# A minibinder against a DUF4065 domain-containing protein

The binder covered a largely helical surface of a DUF4065 domain-containing protein from Candidatus Saccharimonadia, where leucine, isoleucine and alanine side chains lay among serines and charged residues. All structures and outcomes here were computed, and none was measured in an assay.

Target sequence: MKATEQTKSLIKYLVFSMNLPTITSITKMLYLIDLASVASTGKQTTGFEFIRYYYGPYDKDIRIIIDDMTAKKELDADVRYLSNGEPFLAYKMPSGTASFTYEGANEQIVIDLVNSLGNLSPKSLTEIAYKTKPMTRLGATLGGNEHLNERLVLTEV

Starting binder, 66 residues: DIEDEIRNDPDARALYEAIIKSGAKLSKDQIASPIAGVFIYKALDYLKKKGSKKAYEAFKSILDLN

Predicted structure:
């Protein structure tokens, strides 16, 4: 999927604003924002197509887009290490970025959810994602594989 | 492959290891339910106190809290 300018603006806003922006935490925030956007306005903010995957809601295009943005120097990647020595990537805005404003649909929901959830760890965001209605309707559990790869329906209550 | 995805996602691995280290006796219900509940209530309280009614109602509505 080609990223829209709005989707890239949202990703940059997450990277700028979140405490630990990794693929996992960015993916969960995009999912939560899209799900809340559907609940509020009937439409997703992004065009991502989330599936039930091993670690919760997932769309492979998110990493593809972030890798492309990083290659184009729209984002920087920083290698960090867990306490057990395992490496992971955290993203950041290019050096010298003093501020960033999201430009796109559902601005109030985006800003408010980022302010309320964006500083949570990838762990906490993943656990919240398992409490969302699309996931619980499938009976999806952390570490389980029920309905693996099944498309999540964001429009039902 | 599920093990490859966990192995190649350090955030997923760190989350799992932290849960195991903190509790020793874990079930999926124990891991997901109590921790998520705390953070959900804190986020809803923040949105309510800030006066972010649209975000509060939207976020509350997407969650299965039962």
């Amino acid at each position: 999927m080609k990223a829209t300018e709005q989707t890239k603006s949202l990703i940059k806003y997450l990277v700028f604003s979140m405490n630990l922006p990794t693929i996992t935490s960015i993916t969960k925030m995009l999912y939560l924002i899209d799900l809340a956007s559907v609940a509020s306005t009937g439409k997703q903010t992004t065009g991502f197509e989330f599936i039930r995957y091993y670690y919760g809601p997932y769309d492979k295009d998110i990493r593809i887009i972030i890798d492309d943005m990083t290659a184009k120097k729209e984002l920087d990647a920083d290698v960090r290490y867990l306490s057990n020595g395992e490496p992971f990537l955290a993203y950041k805005m290019p050096s010298g970025t003093a501020s960033f404003t999201y430009e796109g649909a559902n601005e109030q929901i985006v800003i408010d959810l980022v302010n309320s959830l964006g500083n949570l760890s990838p762990k906490s965001l993943t656990e919240i994602a398992y409490k969302t209605k699309p996931m619980t309707r499938l009976g999806a559990t952390l570490g389980g594989n029920e309905h693996l790869n099944e498309r999540l329906v964001l429009t039902e209550v | 492959d599920i093990e490859d995805e966990i192995r190649n996602d350090p955030d997923a691995r760190a989350l799992y290891e932290a849960i195991i280290k903190s509790g020793a006796k874990l079930s999926k219900d124990q891991i997901a339910s109590p921790i998520a509940g705390v953070f959900i209530y804190k986020a809803l309280d923040y949105l309510k106190k800030k006066g972010s009614k649209k975000a509060y109602e939207a976020f509350k509505s997407i969650l299965d809290l039962n």

At the outset, the binder's third helix ran along the target from Asp112 to Lys131. Its fourth helix reached target Leu35, Ala36 and Leu113, while its second lay near target Thr24, Tyr55 and Phe88. Each step changed the parent sequence, meaning the best design up to that point.

## Ala24Lys and Asp29Glu

Swapping in Ala24Lys and Asp29Glu left a far weaker predicted binder. Neither loop residue Ala24 nor third-helix Asp29 had held a consistent contact, yet the variant could not be placed reliably on the target. The contacts did not explain the loss.

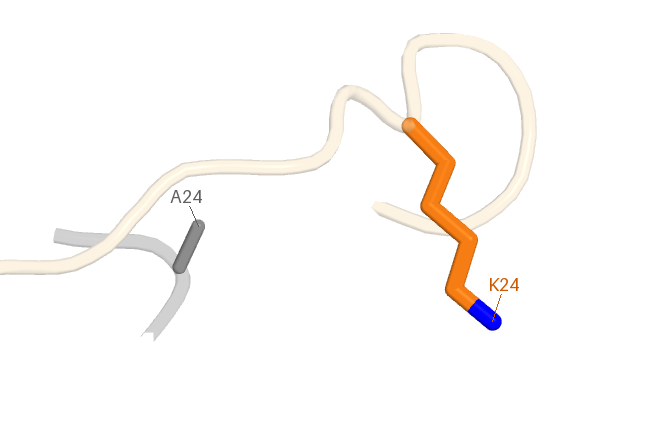
Ala24Lys is overlaid on the parent's pose, old side chain gray and new orange, with no target residue (blue in other close-ups) near enough to draw. These views use one predicted model apiece and draw its polar contacts as dashes; the text follows the consensus of the predictions, so the two can differ.

## Ala12Tyr and Lys54Leu

The binder bearing Ala12Tyr and Lys54Leu was predicted to stick far worse than the parent sequence. Second-helix Ala12 had grazed target Tyr55, and fourth-helix Lys54 had rested against target Ile109. No dependable complex emerged. A tyrosine ring may have crowded the space an alanine had occupied, but the changes were not separated.

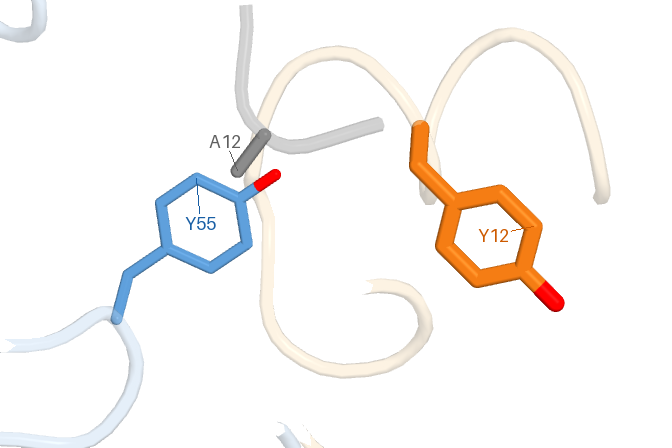
Ala12Tyr is overlaid on the parent's pose beside target Tyr55.

## Glu5Gln and Ala14Leu

The Glu5Gln and Ala14Leu variant's modelled grip was looser than before. These positions, in the first and second helices, had no persistent target contact in either version. The binder nevertheless shifted, losing the salt bridge from its Arg13 to target Glu86 and the packing of its Asp11 against target Pro122, which suggested an indirect effect.

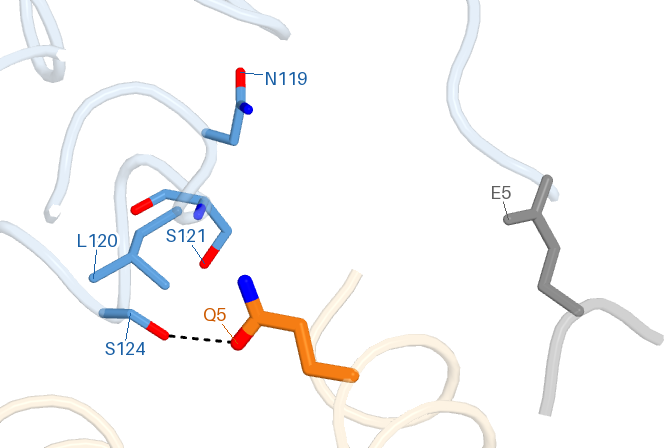
Glu5Gln appears with target Asn119, Leu120, Ser121 and Ser124, the old binder overlaid on the new pose.

## Asp45Glu

Relative to the parent sequence, Asp45Glu was expected to bind far worse. This third-helix aspartate had no regular partner on the target, and glutamate keeps the charge while adding only a methylene group. Nothing in the contacts accounted for the binder's placement becoming uncertain.

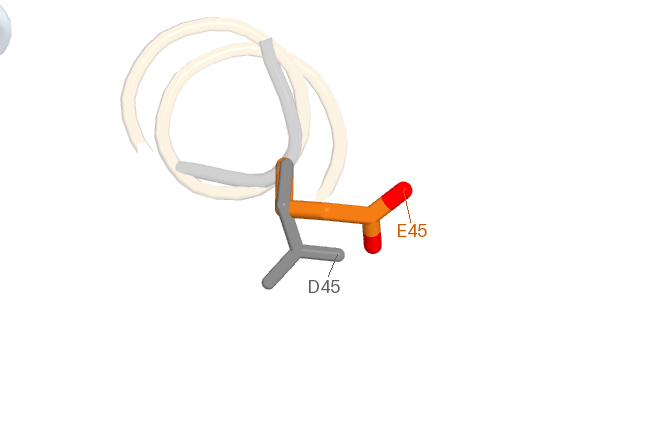
Asp45Glu is shown with no target residue close enough to draw.

## Ala36Asp and Leu47Arg

The Ala36Asp and Leu47Arg variant was computed to be a far weaker binder than the parent sequence. On the third helix, Ala36 had lain against target Glu127 and Lys131, and Leu47 against target Asp112 and Ser116. The variant had no convincing bound arrangement. Both changes put charge where nonpolar groups had packed, so the cost of shedding water was a plausible cause, as was repulsion between the new aspartate and target Glu127.

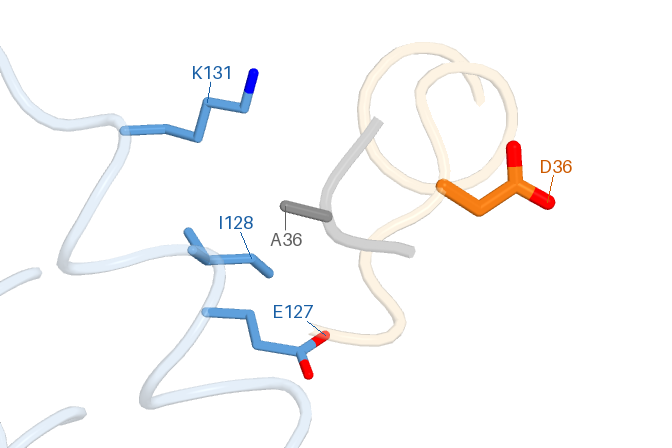
Ala36Asp is overlaid on the parent's pose with target Glu127, Ile128 and Lys131.

## Gly37Asp

Against the target, the Gly37Asp variant performed far better than the parent sequence in the prediction. The third-helix glycine had made no lasting contact, whereas the aspartate formed a salt bridge with target Lys131. The binder also shifted, bringing its Ile2 against target Lys123 and its Glu5 against target Leu120, with a hydrogen bond from Glu5 to the backbone of target Ser121. In exchange, binder Asp11, Arg13 and Ala36 lost their respective contacts with target Pro122, Glu86 and Lys131.

The new charge pair was the most direct explanation, although replacing a flexible glycine may also have steadied the helix. Gly37Asp was the first change carried forward.

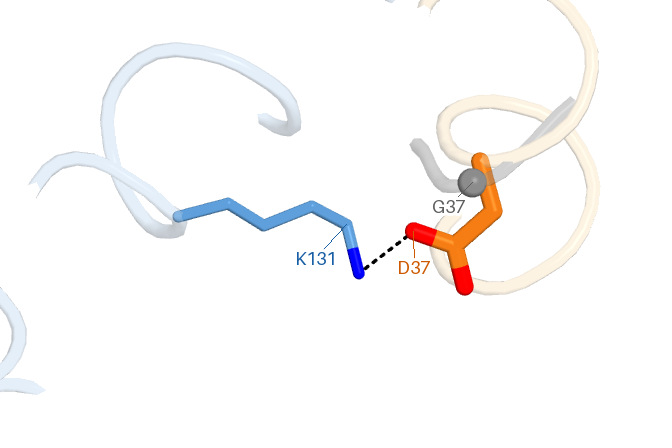
Gly37Asp is shown with target Lys131.

## Arg7Lys

Swapping in Arg7Lys left an about equally good predicted binder. The change preserved a positive charge in the first helix, where neither side chain engaged the target consistently. Arg7 was retained.

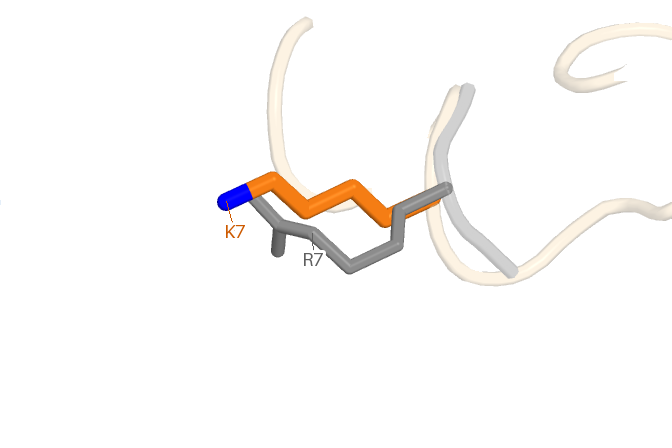
Arg7Lys is shown without any target residue in drawing range.

## Gly51Ser and Lys54Phe

The binder bearing Gly51Ser and Lys54Phe was predicted to stick about as well as the parent sequence. Loop residue 51 lost its slight contact with target Asp112, and residue 54 traded packing against target Ile109 for a glancing touch on target Ser40. Binder Ile40 also left target Lys131, while binder Ser52 lost its packing against target Gln108 and a backbone hydrogen bond to target Asp112. These contacts appeared dispensable here, but neither change was kept.

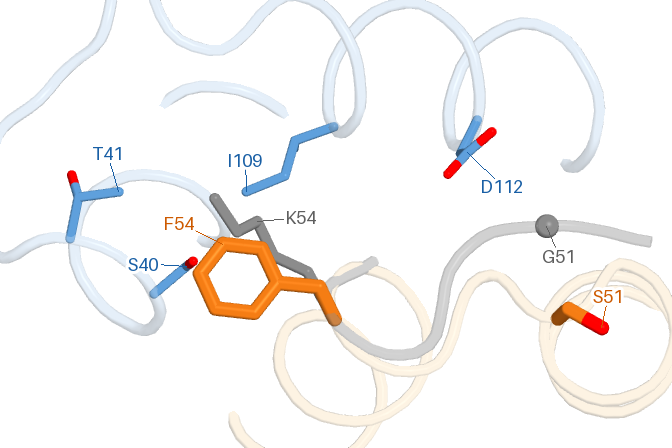
Lys54Phe and Gly51Ser are shown with target Ser40, Thr41, Ile109 and Asp112.

## Leu47Asp

The Leu47Asp variant's modelled grip was far looser than before. Leucine had covered target Asp112 and Ser116, and with aspartate the binder found no well-defined position. The likely cause was the loss of a nonpolar packing surface, perhaps aggravated by repulsion from target Asp112.

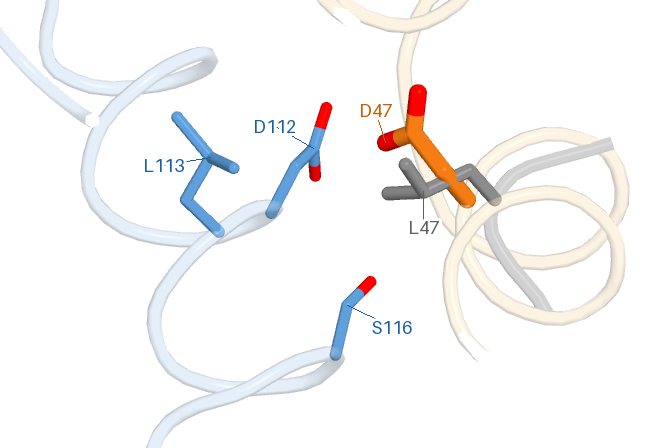
Leu47Asp is shown with target Asp112, Leu113 and Ser116.

## Asp37Ala and Ala43Leu

Relative to the parent sequence, Asp37Ala with Ala43Leu was expected to bind far worse. One change removed the carboxylate that paired with target Lys131, and the other enlarged a third-helix alanine seated against target Ser116 and Leu117. No reliable complex resulted. The missing salt bridge, steric crowding or both could have been responsible.

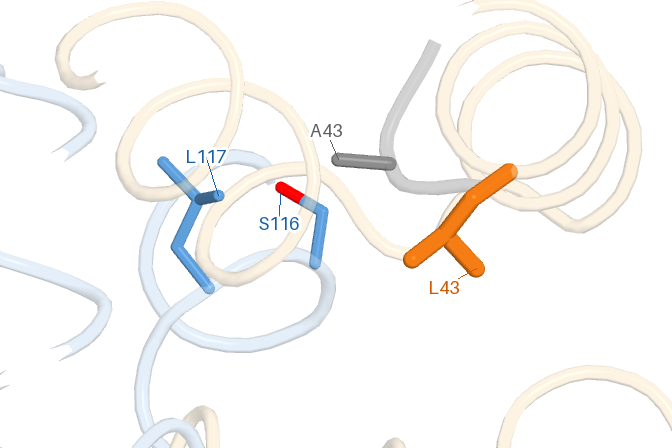
Ala43Leu is overlaid on the parent's pose with target Ser116 and Leu117.

## Asp45Glu on the Gly37Asp background

This time the Asp45Glu variant was essentially no different from the parent sequence in predicted binding, and it was not adopted. Neither acid held a target contact. The contrast with its earlier result suggested that the design containing Asp37 better tolerated a small disturbance.

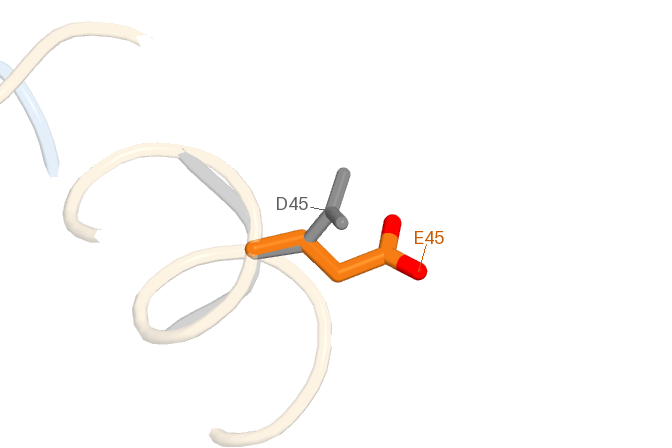
Asp45Glu appears with no target residue near enough to include.

## Asp1Ile

Against the target, the Asp1Ile variant was computed to perform on par with the parent sequence. The N-terminal aspartate had brushed target Leu20 and Ser121, whereas isoleucine packed against target Leu20 and Leu82. Hydrophobic contact at a chain end may have been too mobile to contribute much, and Asp1 stayed.

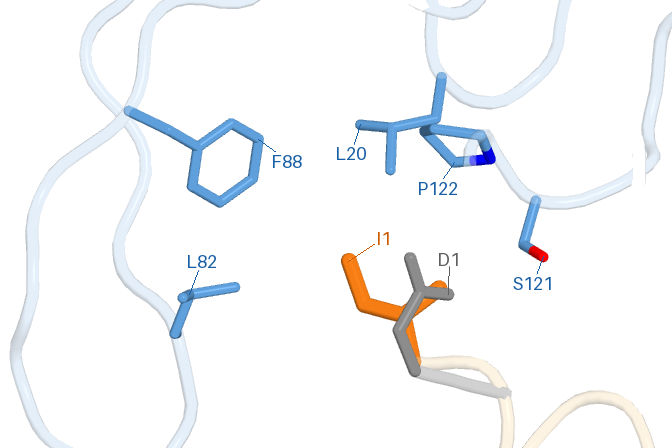
Asp1Ile is shown with target Leu20, Leu82, Phe88, Ser121 and Pro122.

## Asp29Glu and Lys60Glu

Swapping in Asp29Glu and Lys60Glu left predicted binding about where it was. In the current parent sequence, Asp29 formed a salt bridge with target Lys123, but Glu29 only skimmed that lysine and target Glu127. Fourth-helix residue 60 had no stable contact with either charge. The loss of the bridge seemed tolerable in this pairing, which was not kept.

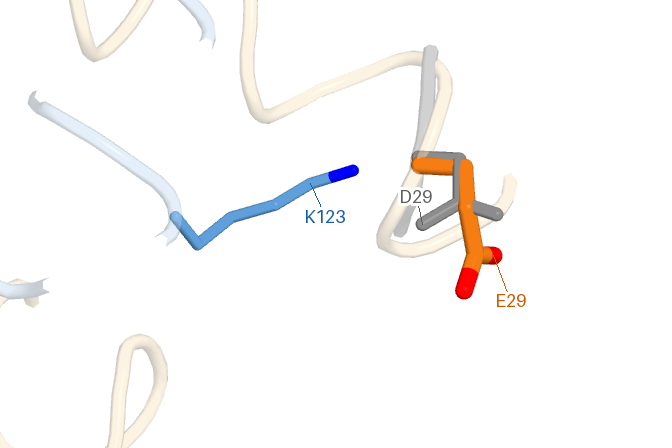
Asp29Glu is shown with target Lys123.

## Ala32Arg and Leu47Lys

The binder bearing Ala32Arg and Leu47Lys was predicted to stick far worse than the parent sequence. Third-helix Ala32 had sat against target Lys123 and Glu127, and Leu47 against target Asp112 and Ser116. Although each new positive charge had an acidic neighbour available, the binder's position became unresolved. Arginine may have been too bulky, and the result also fitted a need for nonpolar packing at position 47.

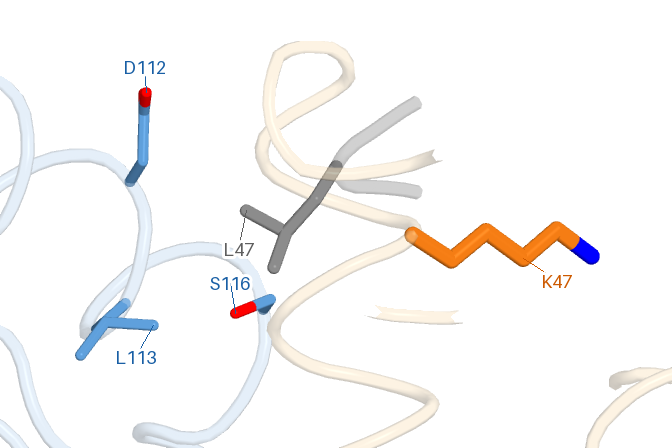
Leu47Lys is overlaid on the parent's pose with target Asp112, Leu113 and Ser116.

## Asp29Glu and Pro34Leu

The Asp29Glu and Pro34Leu variant was a stronger predicted binder than the parent sequence. Glu29 maintained the salt bridge to target Lys123, despite approaching the like charge of target Glu127. Position 34 made no sustained contact as proline or leucine. Proline lacks a backbone amide hydrogen and leucine favors helices, so the third helix may have benefited internally. Neither change was tested alone, however, and both were carried forward.

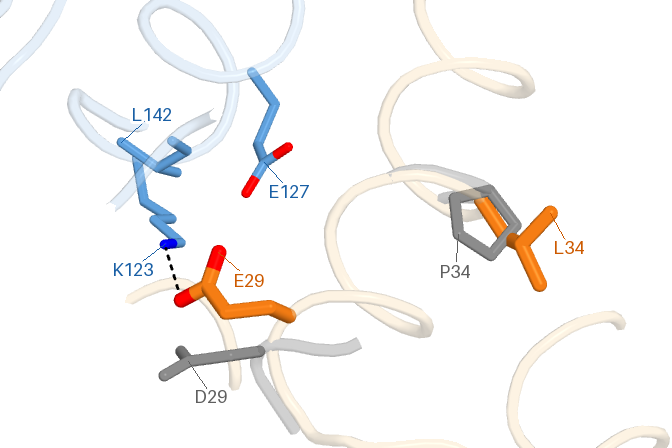
Asp29Glu and Pro34Leu are shown with target Lys123, Glu127 and Leu142.

## Leu47Phe

Against the target, the modelled Leu47Phe variant performed on par with the parent sequence. The ring preserved contact with target Asp112 and Ser116 and reached target Leu113. Binder Tyr46 gained a hydrogen bond to target Asn115 and binder Leu63 met target Lys131, but binder Ala43 and Phe59 withdrew from target Ser116 and Leu113, respectively. The larger hydrophobe apparently redistributed the packing without net benefit, and Leu47 remained.

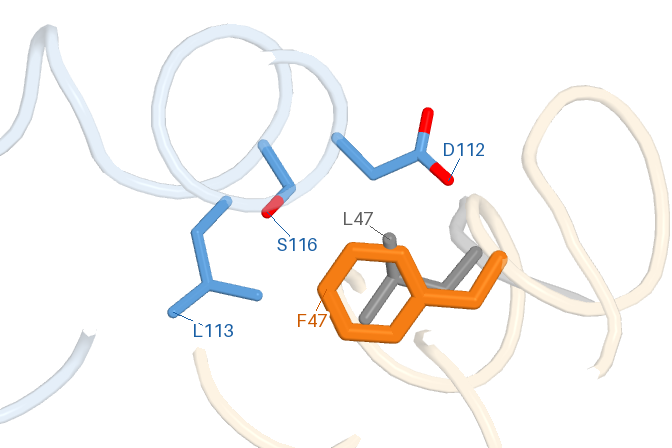
Leu47Phe is shown with target Asp112, Leu113 and Ser116.

## Leu63Asp

Swapping in Leu63Asp left a far weaker predicted binder. In the C-terminal loop, leucine had made only light contact with target Ile128, Lys131, Thr132 and Lys133, and aspartate held none consistently, even with two lysines nearby. Such faint contacts hardly explained so large a loss. The leucine may have sheltered the hydrophobic interface or helped position the loop.

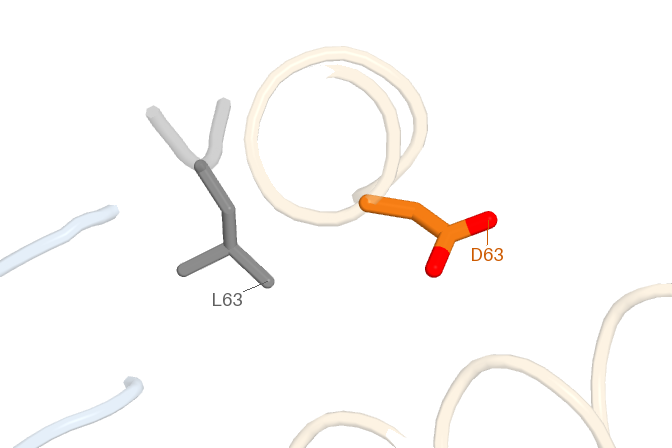
Leu63Asp appears with the old binder overlaid on the new pose and no target residue close enough to draw.

## Asp64Lys

The Asp64Lys variant's computed grip was scarcely tighter or looser than before. This loop residue lost its hydrogen bond to target Thr136 but still packed there, and it kept its main-chain hydrogen bond with target Lys131. Binder Glu29 additionally met target Leu142. A contact made through the backbone probably explained the tolerance of charge reversal. Asp64 was retained.

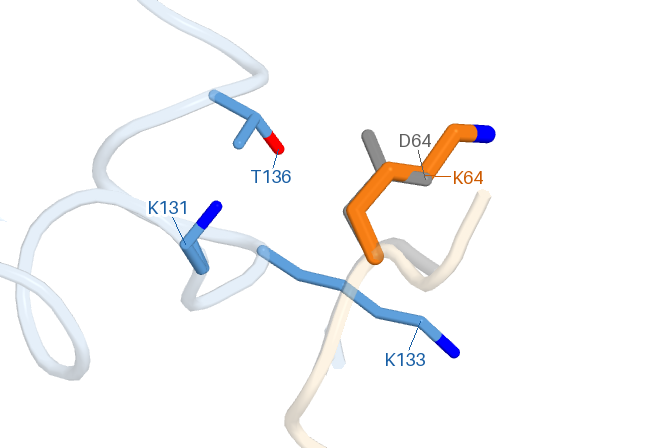
Asp64Lys is shown with target Lys131, Lys133 and Thr136.

## Ile2Thr

Relative to the parent sequence, Ile2Thr was expected to bind about the same. First-helix Ile2 had leaned on target Lys123, whereas the smaller threonine only grazed that residue and target Ser121. This packing appeared to contribute little, and the change was not kept.

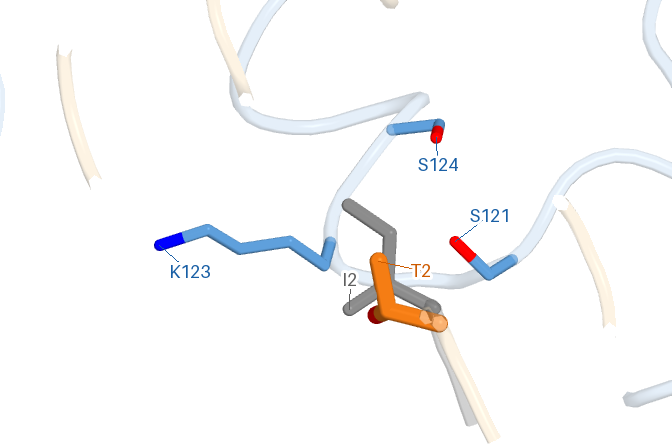
Ile2Thr is shown with target Ser121, Lys123 and Ser124.

## The resulting design and the target's preferences

The best design combined Asp29Glu, Pro34Leu and Gly37Asp. It had a confidently modelled interface and was predicted to bind far better than the starting binder.

Final sequence: DIEDEIRNDPDARALYEAIIKSGAKLSKEQIASLIADVFIYKALDYLKKKGSKKAYEAFKSILDLN

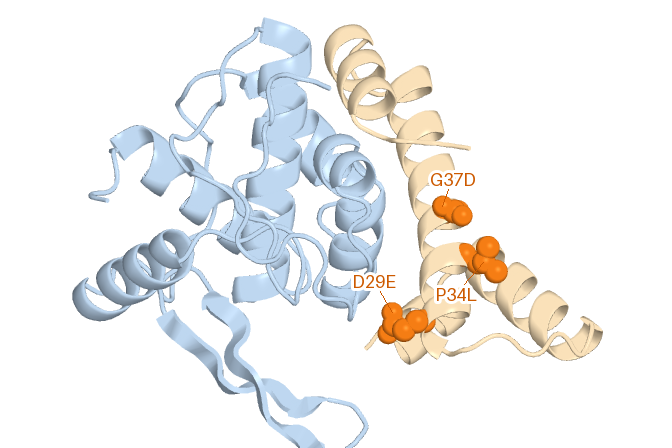
The whole final complex is shown with the target pale blue, the binder pale orange and side chains that differ from the start as orange spheres.

The predictions favored a largely nonpolar helical face bordered by well-placed acids. The clearest preference was for aspartate at binder position 37, opposite target Lys131. Glu29, paired with target Lys123, was favored in combination with leucine instead of proline at position 34. Binder Glu5 supplied hydrogen bonds to target Ser121 and Ser124.

Along the nonpolar face, binder Phe39, Ile40, Ala43 and Phe59 covered target Leu113, Leu117, Leu120 and Ile128, while binder Ile62 met target Leu35 and Ala36, although none of these was varied alone. Position 47 suited a hydrophobe, either leucine or phenylalanine, and position 63 strongly favored leucine over aspartate. Binder residues 62 and 64 held target Lys133 and Lys131 through backbone hydrogen bonds, and positions 1, 2, 7 and 64 accepted the substitutions tried.

The predictions argued against charge at position 47, even when it complemented target Asp112. They also favored keeping the small alanines at 12, 32, 36 and 43, though less certainly, because each was replaced only alongside another change.